Designing a nanobody against a GIY-YIG domain-containing protein

This site on a GIY-YIG domain-containing protein mixes acidic, basic, aromatic and aliphatic side chains across strands, helices and loops. A binder has to cover the nonpolar groups while compensating each polar group it buries for the water that group loses. Here the binder is a nanobody, altered one residue at a time. All structures are computed, and so is every verdict on whether a change helps, harms or preserves binding; nothing is measured.

The target sequence is: MEVTVYILRCSDGSYYTGLTKQEVEARVWEHNEGIYDGYTSKRRPVELVFTETYDRIIDAIARERQIKGWSRVKKEALVALAYERLPELASRKRR

The starting nanobody is: EVQLVESGGGLVQPGRSLTLSCAASGFAFSNSQMGWYRQAPGKQRELVAAIVSGSTPYADSVKGRFTISRDNAKNSIYLQMNSLRPEDTALYYCAAHLSILGLRDTYWGQGTQVTVSS

The predicted pose of the binder on its target:
Amino acid sequence: MEVTVYILRCSDGSYYTGLTKQEVEARVWEHNEGIYDGYTSKRRPVELVFTETYDRIIDAIARERQIKGWSRVKKEALVALAYERLPELASRKRR
Amino acid sequence: EVQLVESGGGLVQPGRSLTLSCAASGFAFSNSQMGWYRQAPGKQRELVAAIVSGSTPYADSVKGRFTISRDNAKNSIYLQMNSLRPEDTALYYCAAHLSILGLRDTYWGQGTQVTVSS
């Protein structure tokens, strides 16, 4: 089973960390529609800036909790580093 | 397992009313975040109305005409559609937006067709 940890950049520059075993793009669309009451609904639009995939749900939960505890600067570093270390992501991000 | 069964669709004339029902099972229904979506031919699926904690958002095109409601005793949500227009023609889906152990996953019904024509 595949579980994705994802990070959204919110309109106020803050970050939201989430988990799903379904397609992340559908979750992002739902966040932007205001379906998920709370943090992101008040800070729309949100943008997907990071994904990380795990085979075991317990590893994904642990990672999500770790990232949620990080400072904004540390989250920004993770996002920037993942973008730099995955050139195909950078080149495919263009639209 | 999550099951959502829509009913109440049909062919109606413009200006008439229709009520859609969605019977839910397989999850804790009370306080669940649920909604109605629609997809017209050649278009992307769009939110029509949702029941979320603290609000009931509606698409701008249906505000004042459609009302979403919940009946916990029947494990059902409803969409009351008044003043129907041809542009409301679509396949209407019920959805449940569940959160289990922090995982956010969405479950869909098979849909019920609403056709508004003169």
């Amino acid at each position: 089973m595949e579980v994705t940890v994802y990070i959204l950049r919110c309109s106020d520059g803050s970050y939201y960390t989430g988990l799903t075993k379904q397609e992340v793009e559908a979750r992002v669309w739902e966040h932007n529609e205001g379906i998920y009451d709370g943090y992101t609904s008040k800070r729309r639009p949100v943008e997907l800036v990071f994904t990380e995939t795990y085979d075991r749900i317990i590893d994904a939960i642990a990672r999500e909790r770790q990232i949620k505890g990080w400072s904004r600067v540390k989250k920004e570093a993770l996002v920037a580093l993942a973008y730099e270390r995955l050139p195909e992501l950078a080149s495919r991000k263009r639209r | 397992e999550v099951q959502l069964v829509e009913s109440g669709g049909g062919l109606v004339q413009p200006g008439r009313s229709l009520t859609l029902s969605c019977a839910a099972s397989g999850f804790a229904f009370s306080n669940s975040q649920m909604g109605w979506y629609r997809q017209a031919p050649g278009k992307q699926r769009e939110l029509v109305a949702a029941i979320v904690s603290g609000s009931t958002p509606y698409a701008d095109s249906v505000k004042g005409r459609f009302t979403i409601s919940r009946d916990n005793a029947k494990n059902s949500i409803y969409l009351q559609m008044n003043s129907l227009r041809p542009e409301d023609t679509a396949l209407y889906y019920c959805a449940a937006h569940l959160s289990i152990l922090g995982l956010r996953d969405t479950y869909w019904g098979q849909g019920t067709q609403v056709t508004v024509s003169s």

Residues are numbered sequentially along each chain, not by an antibody scheme. Each design makes one change to the baseline, meaning the best design so far, and is compared with it.

We begin in the binder's CDR3 with R to Y at position 104. Computed binding goes down, so arginine stays. A flexible cation gives way to a rigid aromatic ring, but neither the start nor this variant can be placed reliably on the target, so contacts cannot explain the result.

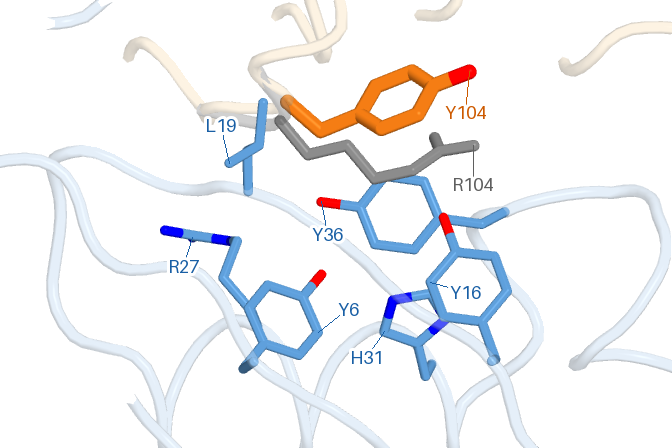
R to Y at position 104, with the old side chain in gray, the new one in orange, and target residues including Y16, L19 and Y36 in blue. Only one of the repeated predictions is pictured each time, with dashes for its possible hydrogen bonds; the discussion ignores those that don't recur across predictions.

Next door in CDR3, D to N at position 105 is predicted to be deleterious. The amide keeps roughly the shape of aspartate without its charge. That charge may matter, though the binding geometry is uncertain for both designs. The baseline keeps aspartate.

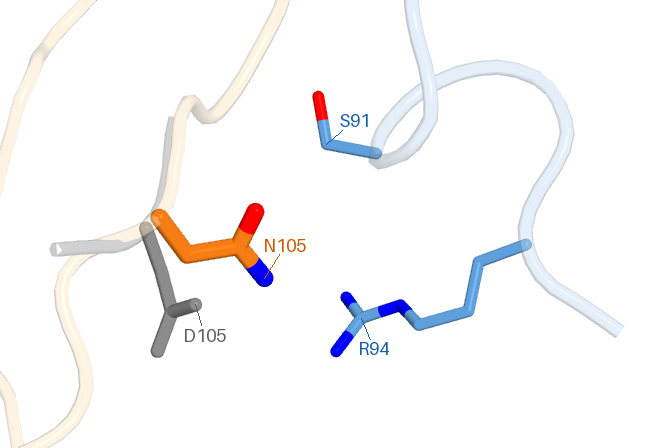
D to N at position 105, with the old binder laid onto the new pose and target S91 and R94 drawn.

Changing T to I at position 106, also in CDR3, is predicted to weaken binding. Both side chains branch at the beta carbon, but only threonine has a hydroxyl. With the orientation still unresolved, we cannot point to a lost partner. Threonine is retained.

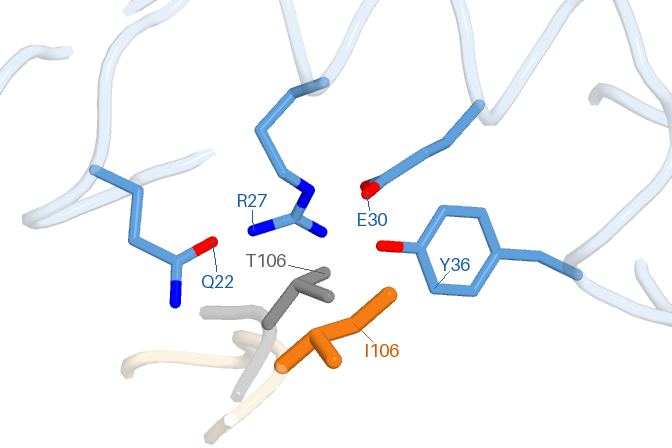
T to I at position 106, shown with target Q22, R27, E30 and Y36.

The design with L to I at position 103 of CDR3 is expected to be a much stronger binder, and it becomes the baseline. The leucine version has no dependable placement, whereas I103 rests against target V3, L19, T20 and K21. The two residues are isomers, so shape is the likely cause. Moving the branch to the beta carbon may fit this surface better and favor an extended backbone beside the target strand.

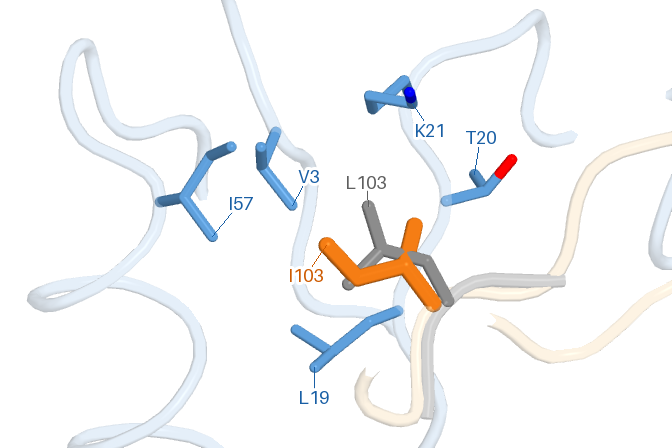
L to I at position 103, shown with target V3, L19, T20 and K21.

At the base of CDR3, we change H to R at position 97, and computed binding falls steeply. In the baseline, H97 lies against target E30, I35 and Y36; with arginine, the complex is no longer well defined. A nearby glutamate might seem to invite a cation, but the long side chain probably fits poorly where a compact ring sits.

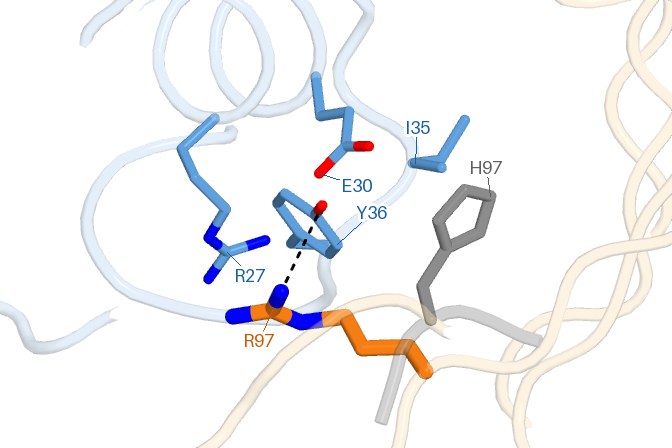
H to R at position 97, shown with target R27, E30, I35 and Y36.

H to W at position 97 is predicted to be strongly deleterious. Tryptophan keeps an aromatic ring and an NH group, yet the arrangement that puts histidine against target E30, I35 and Y36 gives way to an uncertain one. Both replacements are larger than histidine, which suggests limited room. H97 stays.

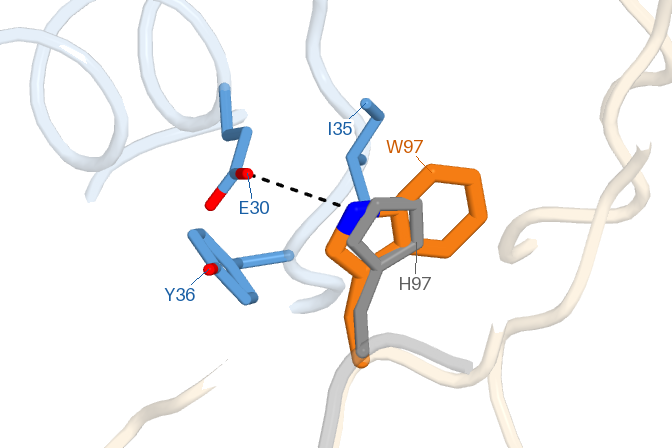
H to W at position 97, shown with target E30, I35 and Y36.

In CDR2, P to K at position 57 is predicted to strengthen binding, and it joins I103 in the baseline. Proline makes no lasting contact, while lysine donates a hydrogen bond to the backbone of target E33. Elsewhere, binder R104 gains contact with target R27. The lysine also lies near target R44, another positive charge, so the new bond, perhaps aided by a freer backbone, appears to outweigh some repulsion.

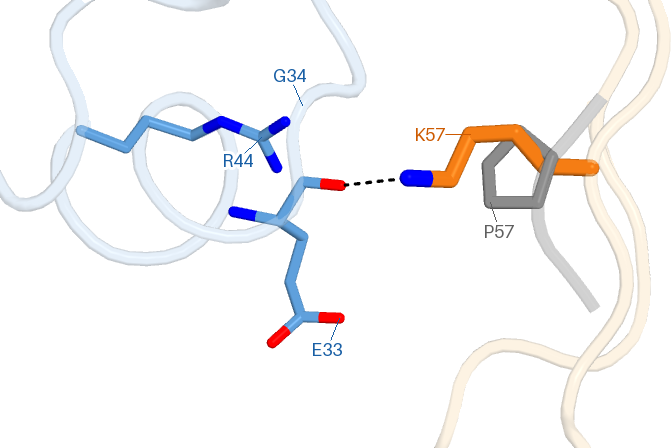
P to K at position 57, shown with target E33, G34 and R44.

With I to Y at position 103, the nanobody is expected to be a far weaker binder. Isoleucine here touches target V3, L19, T20, K21 and I57, whereas the tyrosine variant has no trustworthy orientation. A position that distinguishes isoleucine from leucine plausibly cannot accommodate a long, flat ring. Isoleucine remains.

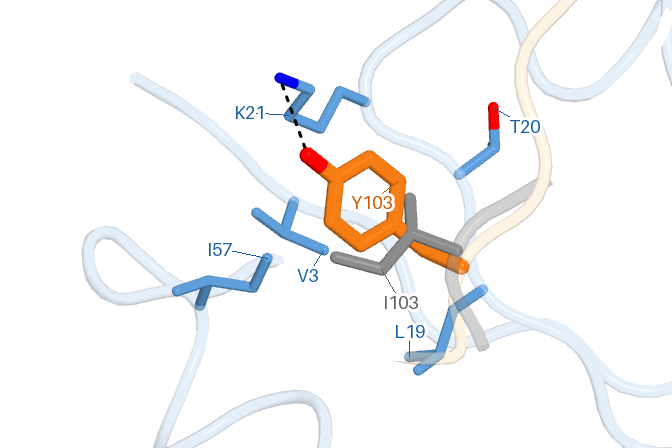
I to Y at position 103, shown with target V3, L19, T20, K21 and I57.

In CDR1, we change Q to N at position 33. Computed binding goes up, and this design becomes the baseline. Glutamine leans on target Y36, while asparagine, one methylene shorter, hydrogen bonds to the backbone of target I35. Binder R104 also gains a hydrogen bond to target Y16 and leaves target R27, and binder I103 loses touch with target V3. Giving up some packing for well-placed hydrogen bonds seems to be a favorable trade here.

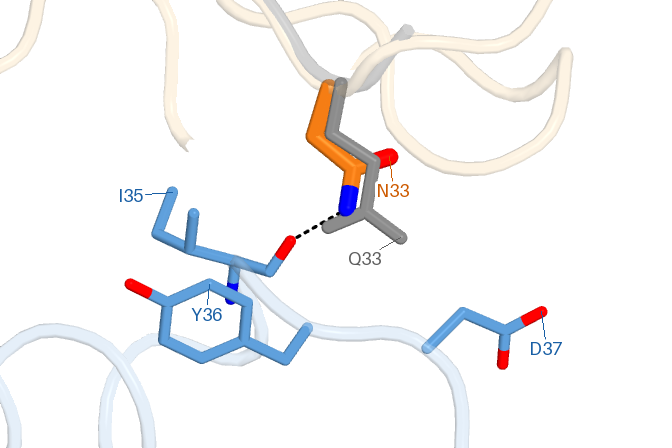
Q to N at position 33, shown with target I35, Y36 and D37.

On this baseline, H to W at position 97 is predicted to weaken binding greatly. This time the modelled complex can be interpreted. Tryptophan keeps histidine's contacts with target E30 and I35 but loses Y36, while binder I103 regains target V3. The larger ring probably cannot settle in the same way and shifts the surrounding fit, so histidine is kept.

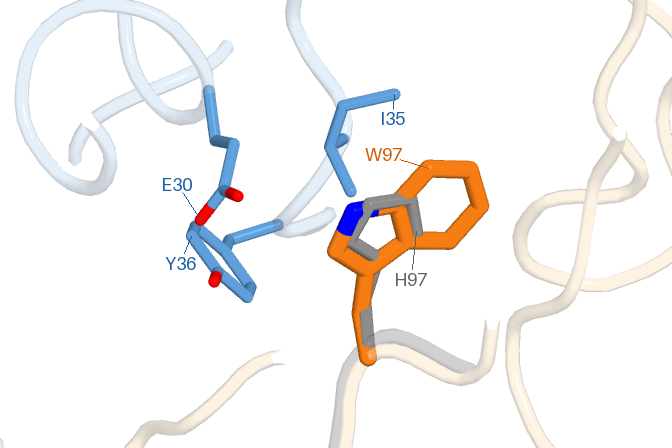
H to W at position 97 in the design carrying K57 and N33, shown with target E30, I35 and Y36.

Changing R to I at position 104 lowers computed binding. Arginine uses its backbone to hydrogen bond with the backbone of target L19 and with target T20, and its side chain to bond with target Y16; it also touches target Y36. Isoleucine preserves the backbone bonds and the Y36 contact and adds target R27, while binder I103 regains target V3. A hydrocarbon cannot bond to the Y16 hydroxyl, however, and the extra packing apparently does not repay that loss.

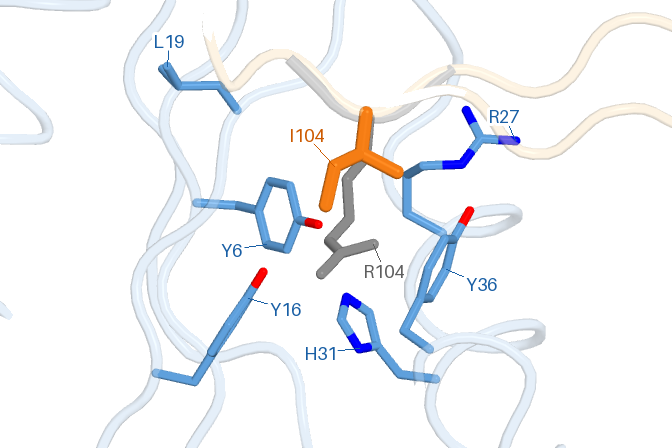
R to I at position 104, shown with target Y16, L19, R27 and Y36.

R to E at position 104 is predicted to be deleterious. Glutamate keeps the backbone bonds, hydrogen bonds to target Y6 and Y16, and lies against Y16, but gives up target Y36. Hydrogen bonding alone therefore does not explain the outcome. One possibility is that partly burying a carboxylate here costs more than its bonds return.

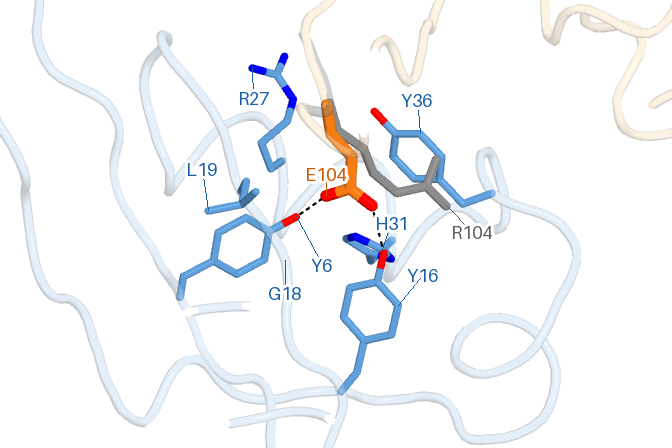
R to E at position 104, shown with target Y6, Y16, L19 and Y36.

The design with R to Y at position 104, now made on the current baseline, is expected to be a much weaker binder. The backbone bonds and the contact with target Y36 survive, but the bond to target Y16 does not. Isoleucine loses that bond at a smaller cost, so the rigid ring may also fit awkwardly. Arginine stays.

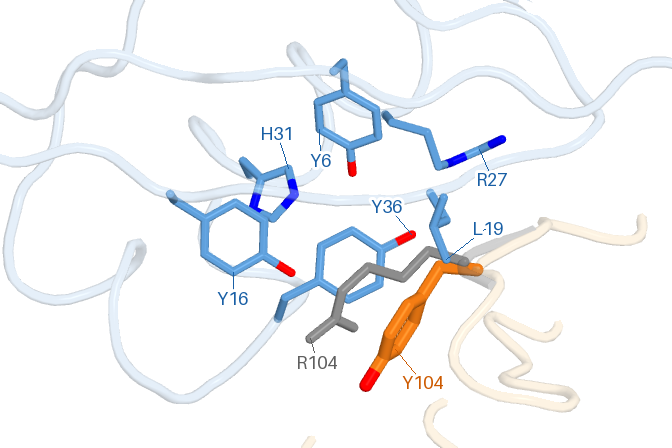
R to Y at position 104, shown with target Y6, Y16, L19 and Y36.

When we change D to W at position 105, computed binding drops sharply. Aspartate hydrogen bonds to target T20 and to the backbone of target K21 and Q22, nestles against those last two residues, and forms a salt bridge with K21. A bulky indole cannot reproduce this set of oxygen acceptors, which may be why the variant has no reliable placement.

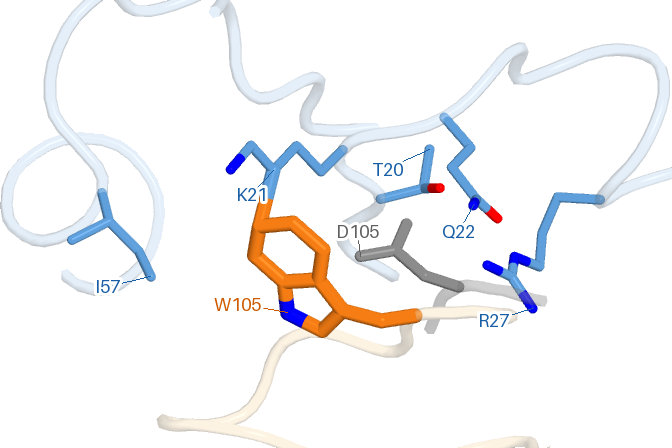
D to W at position 105, shown with target T20, K21 and Q22.

R to Q at position 104 is predicted to be neutral, and the baseline keeps arginine. Glutamine retains the backbone bonds and hydrogen bonds to target Y6 and Y16, though it no longer touches Y36. Its contacts resemble those of glutamate, which supports the idea that negative charge is glutamate's liability. Positive charge seems dispensable when a neutral side chain can reach these tyrosines.

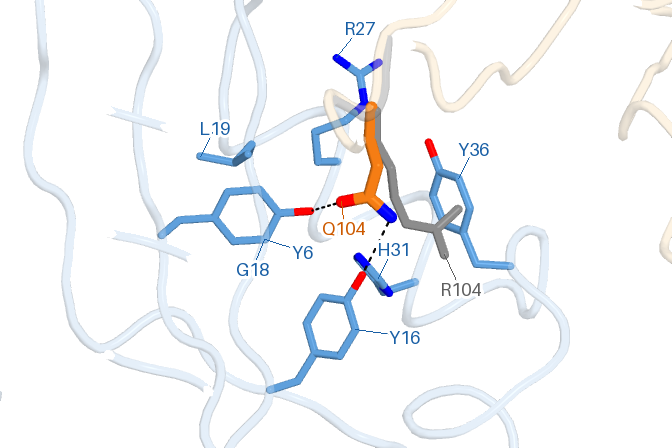
R to Q at position 104, shown with target Y6, Y16, L19 and Y36.

D to L at position 105 is predicted to weaken binding severely. Aspartate's network with target T20, K21 and Q22 gives way to a poorly defined complex. Leucine branches like aspartate and is much smaller than tryptophan, so lost polar chemistry explains the two results better than bulk alone does. Aspartate is retained.

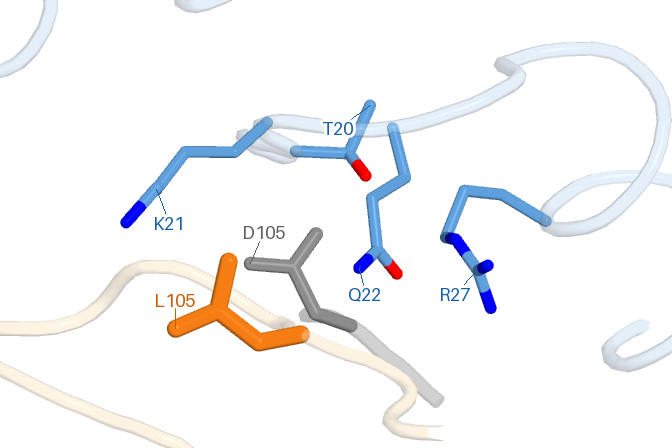
D to L at position 105, shown with target T20, K21, Q22 and R27.

In CDR2, S to R at position 55 leaves computed binding about the same. Serine has no persistent partner, and arginine only grazes target D37. Opposite charges that meet so loosely, probably surrounded by water, tend to contribute little. The baseline keeps serine.

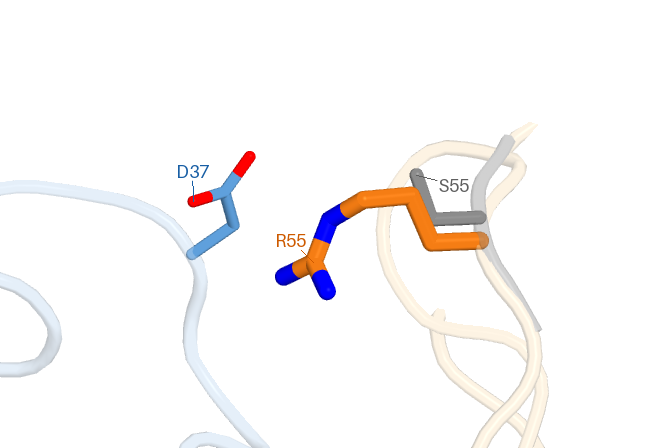
S to R at position 55, shown with target D37.

With binder N33 in place, I to Y at position 103 is predicted to be strongly deleterious. Isoleucine contacts target L19, T20 and K21, whereas tyrosine loses T20. Binder D105 also loses its hydrogen bond to the backbone of target Q22, suggesting that a poor fit at one position displaces the neighboring stretch of CDR3.

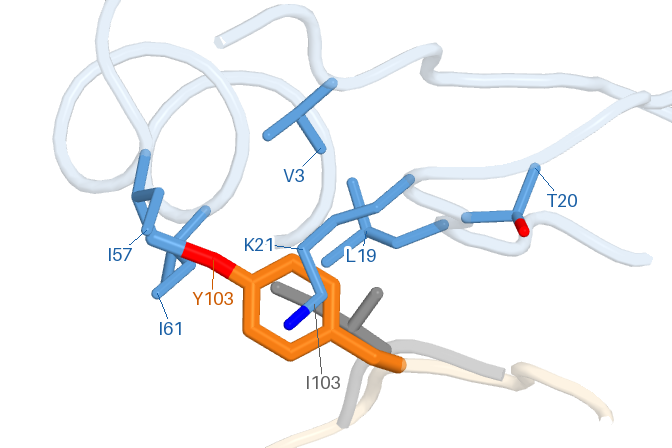
I to Y at position 103 in the design carrying N33, shown with target L19, T20, K21, I57 and I61.

The best design overall carries L to I at position 103, P to K at position 57 and Q to N at position 33. It is expected to be a far stronger binder than the start, and its interface is modelled with confidence.

Its sequence is: EVQLVESGGGLVQPGRSLTLSCAASGFAFSNSNMGWYRQAPGKQRELVAAIVSGSTKYADSVKGRFTISRDNAKNSIYLQMNSLRPEDTALYYCAAHLSILGIRDTYWGQGTQVTVSS

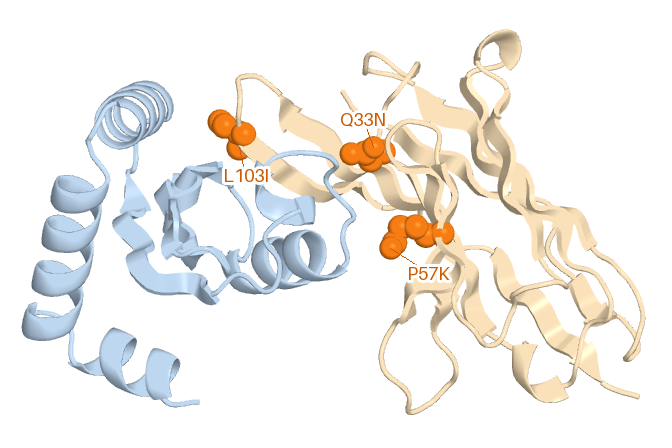
The whole final complex, with the target in pale blue, the binder in pale orange, and the side chains that differ from the start as orange spheres.

The predictions favor a binder whose CDR3 runs closely along target L19 to Q22. Position 103 does best with compact, beta-branched isoleucine. Position 104 holds the target strand through its backbone and prefers arginine or glutamine, which reach target Y16 without a negative charge. Position 105 calls for aspartate to engage target T20, K21 and Q22, and position 106 for threonine, whose hydroxyl bonds to target R27 and E30 while its backbone bonds to Q22. At position 97, the small histidine ring suits target E30, I35 and Y36.

Outside CDR3, the predictions favor side chains that donate hydrogen bonds to the target backbone: asparagine at position 33 and lysine at position 57. The modelled interface also includes binder V52 against target I35 and D37, binder S53 bonded to target D37, and the binder's framework Y37 against target W29, though no change tests them. The things to avoid are larger side chains at 97, leucine or tyrosine at 103, nonpolar, aromatic or acidic residues at 104, and loss of the carboxylate at 105 or the hydroxyl at 106.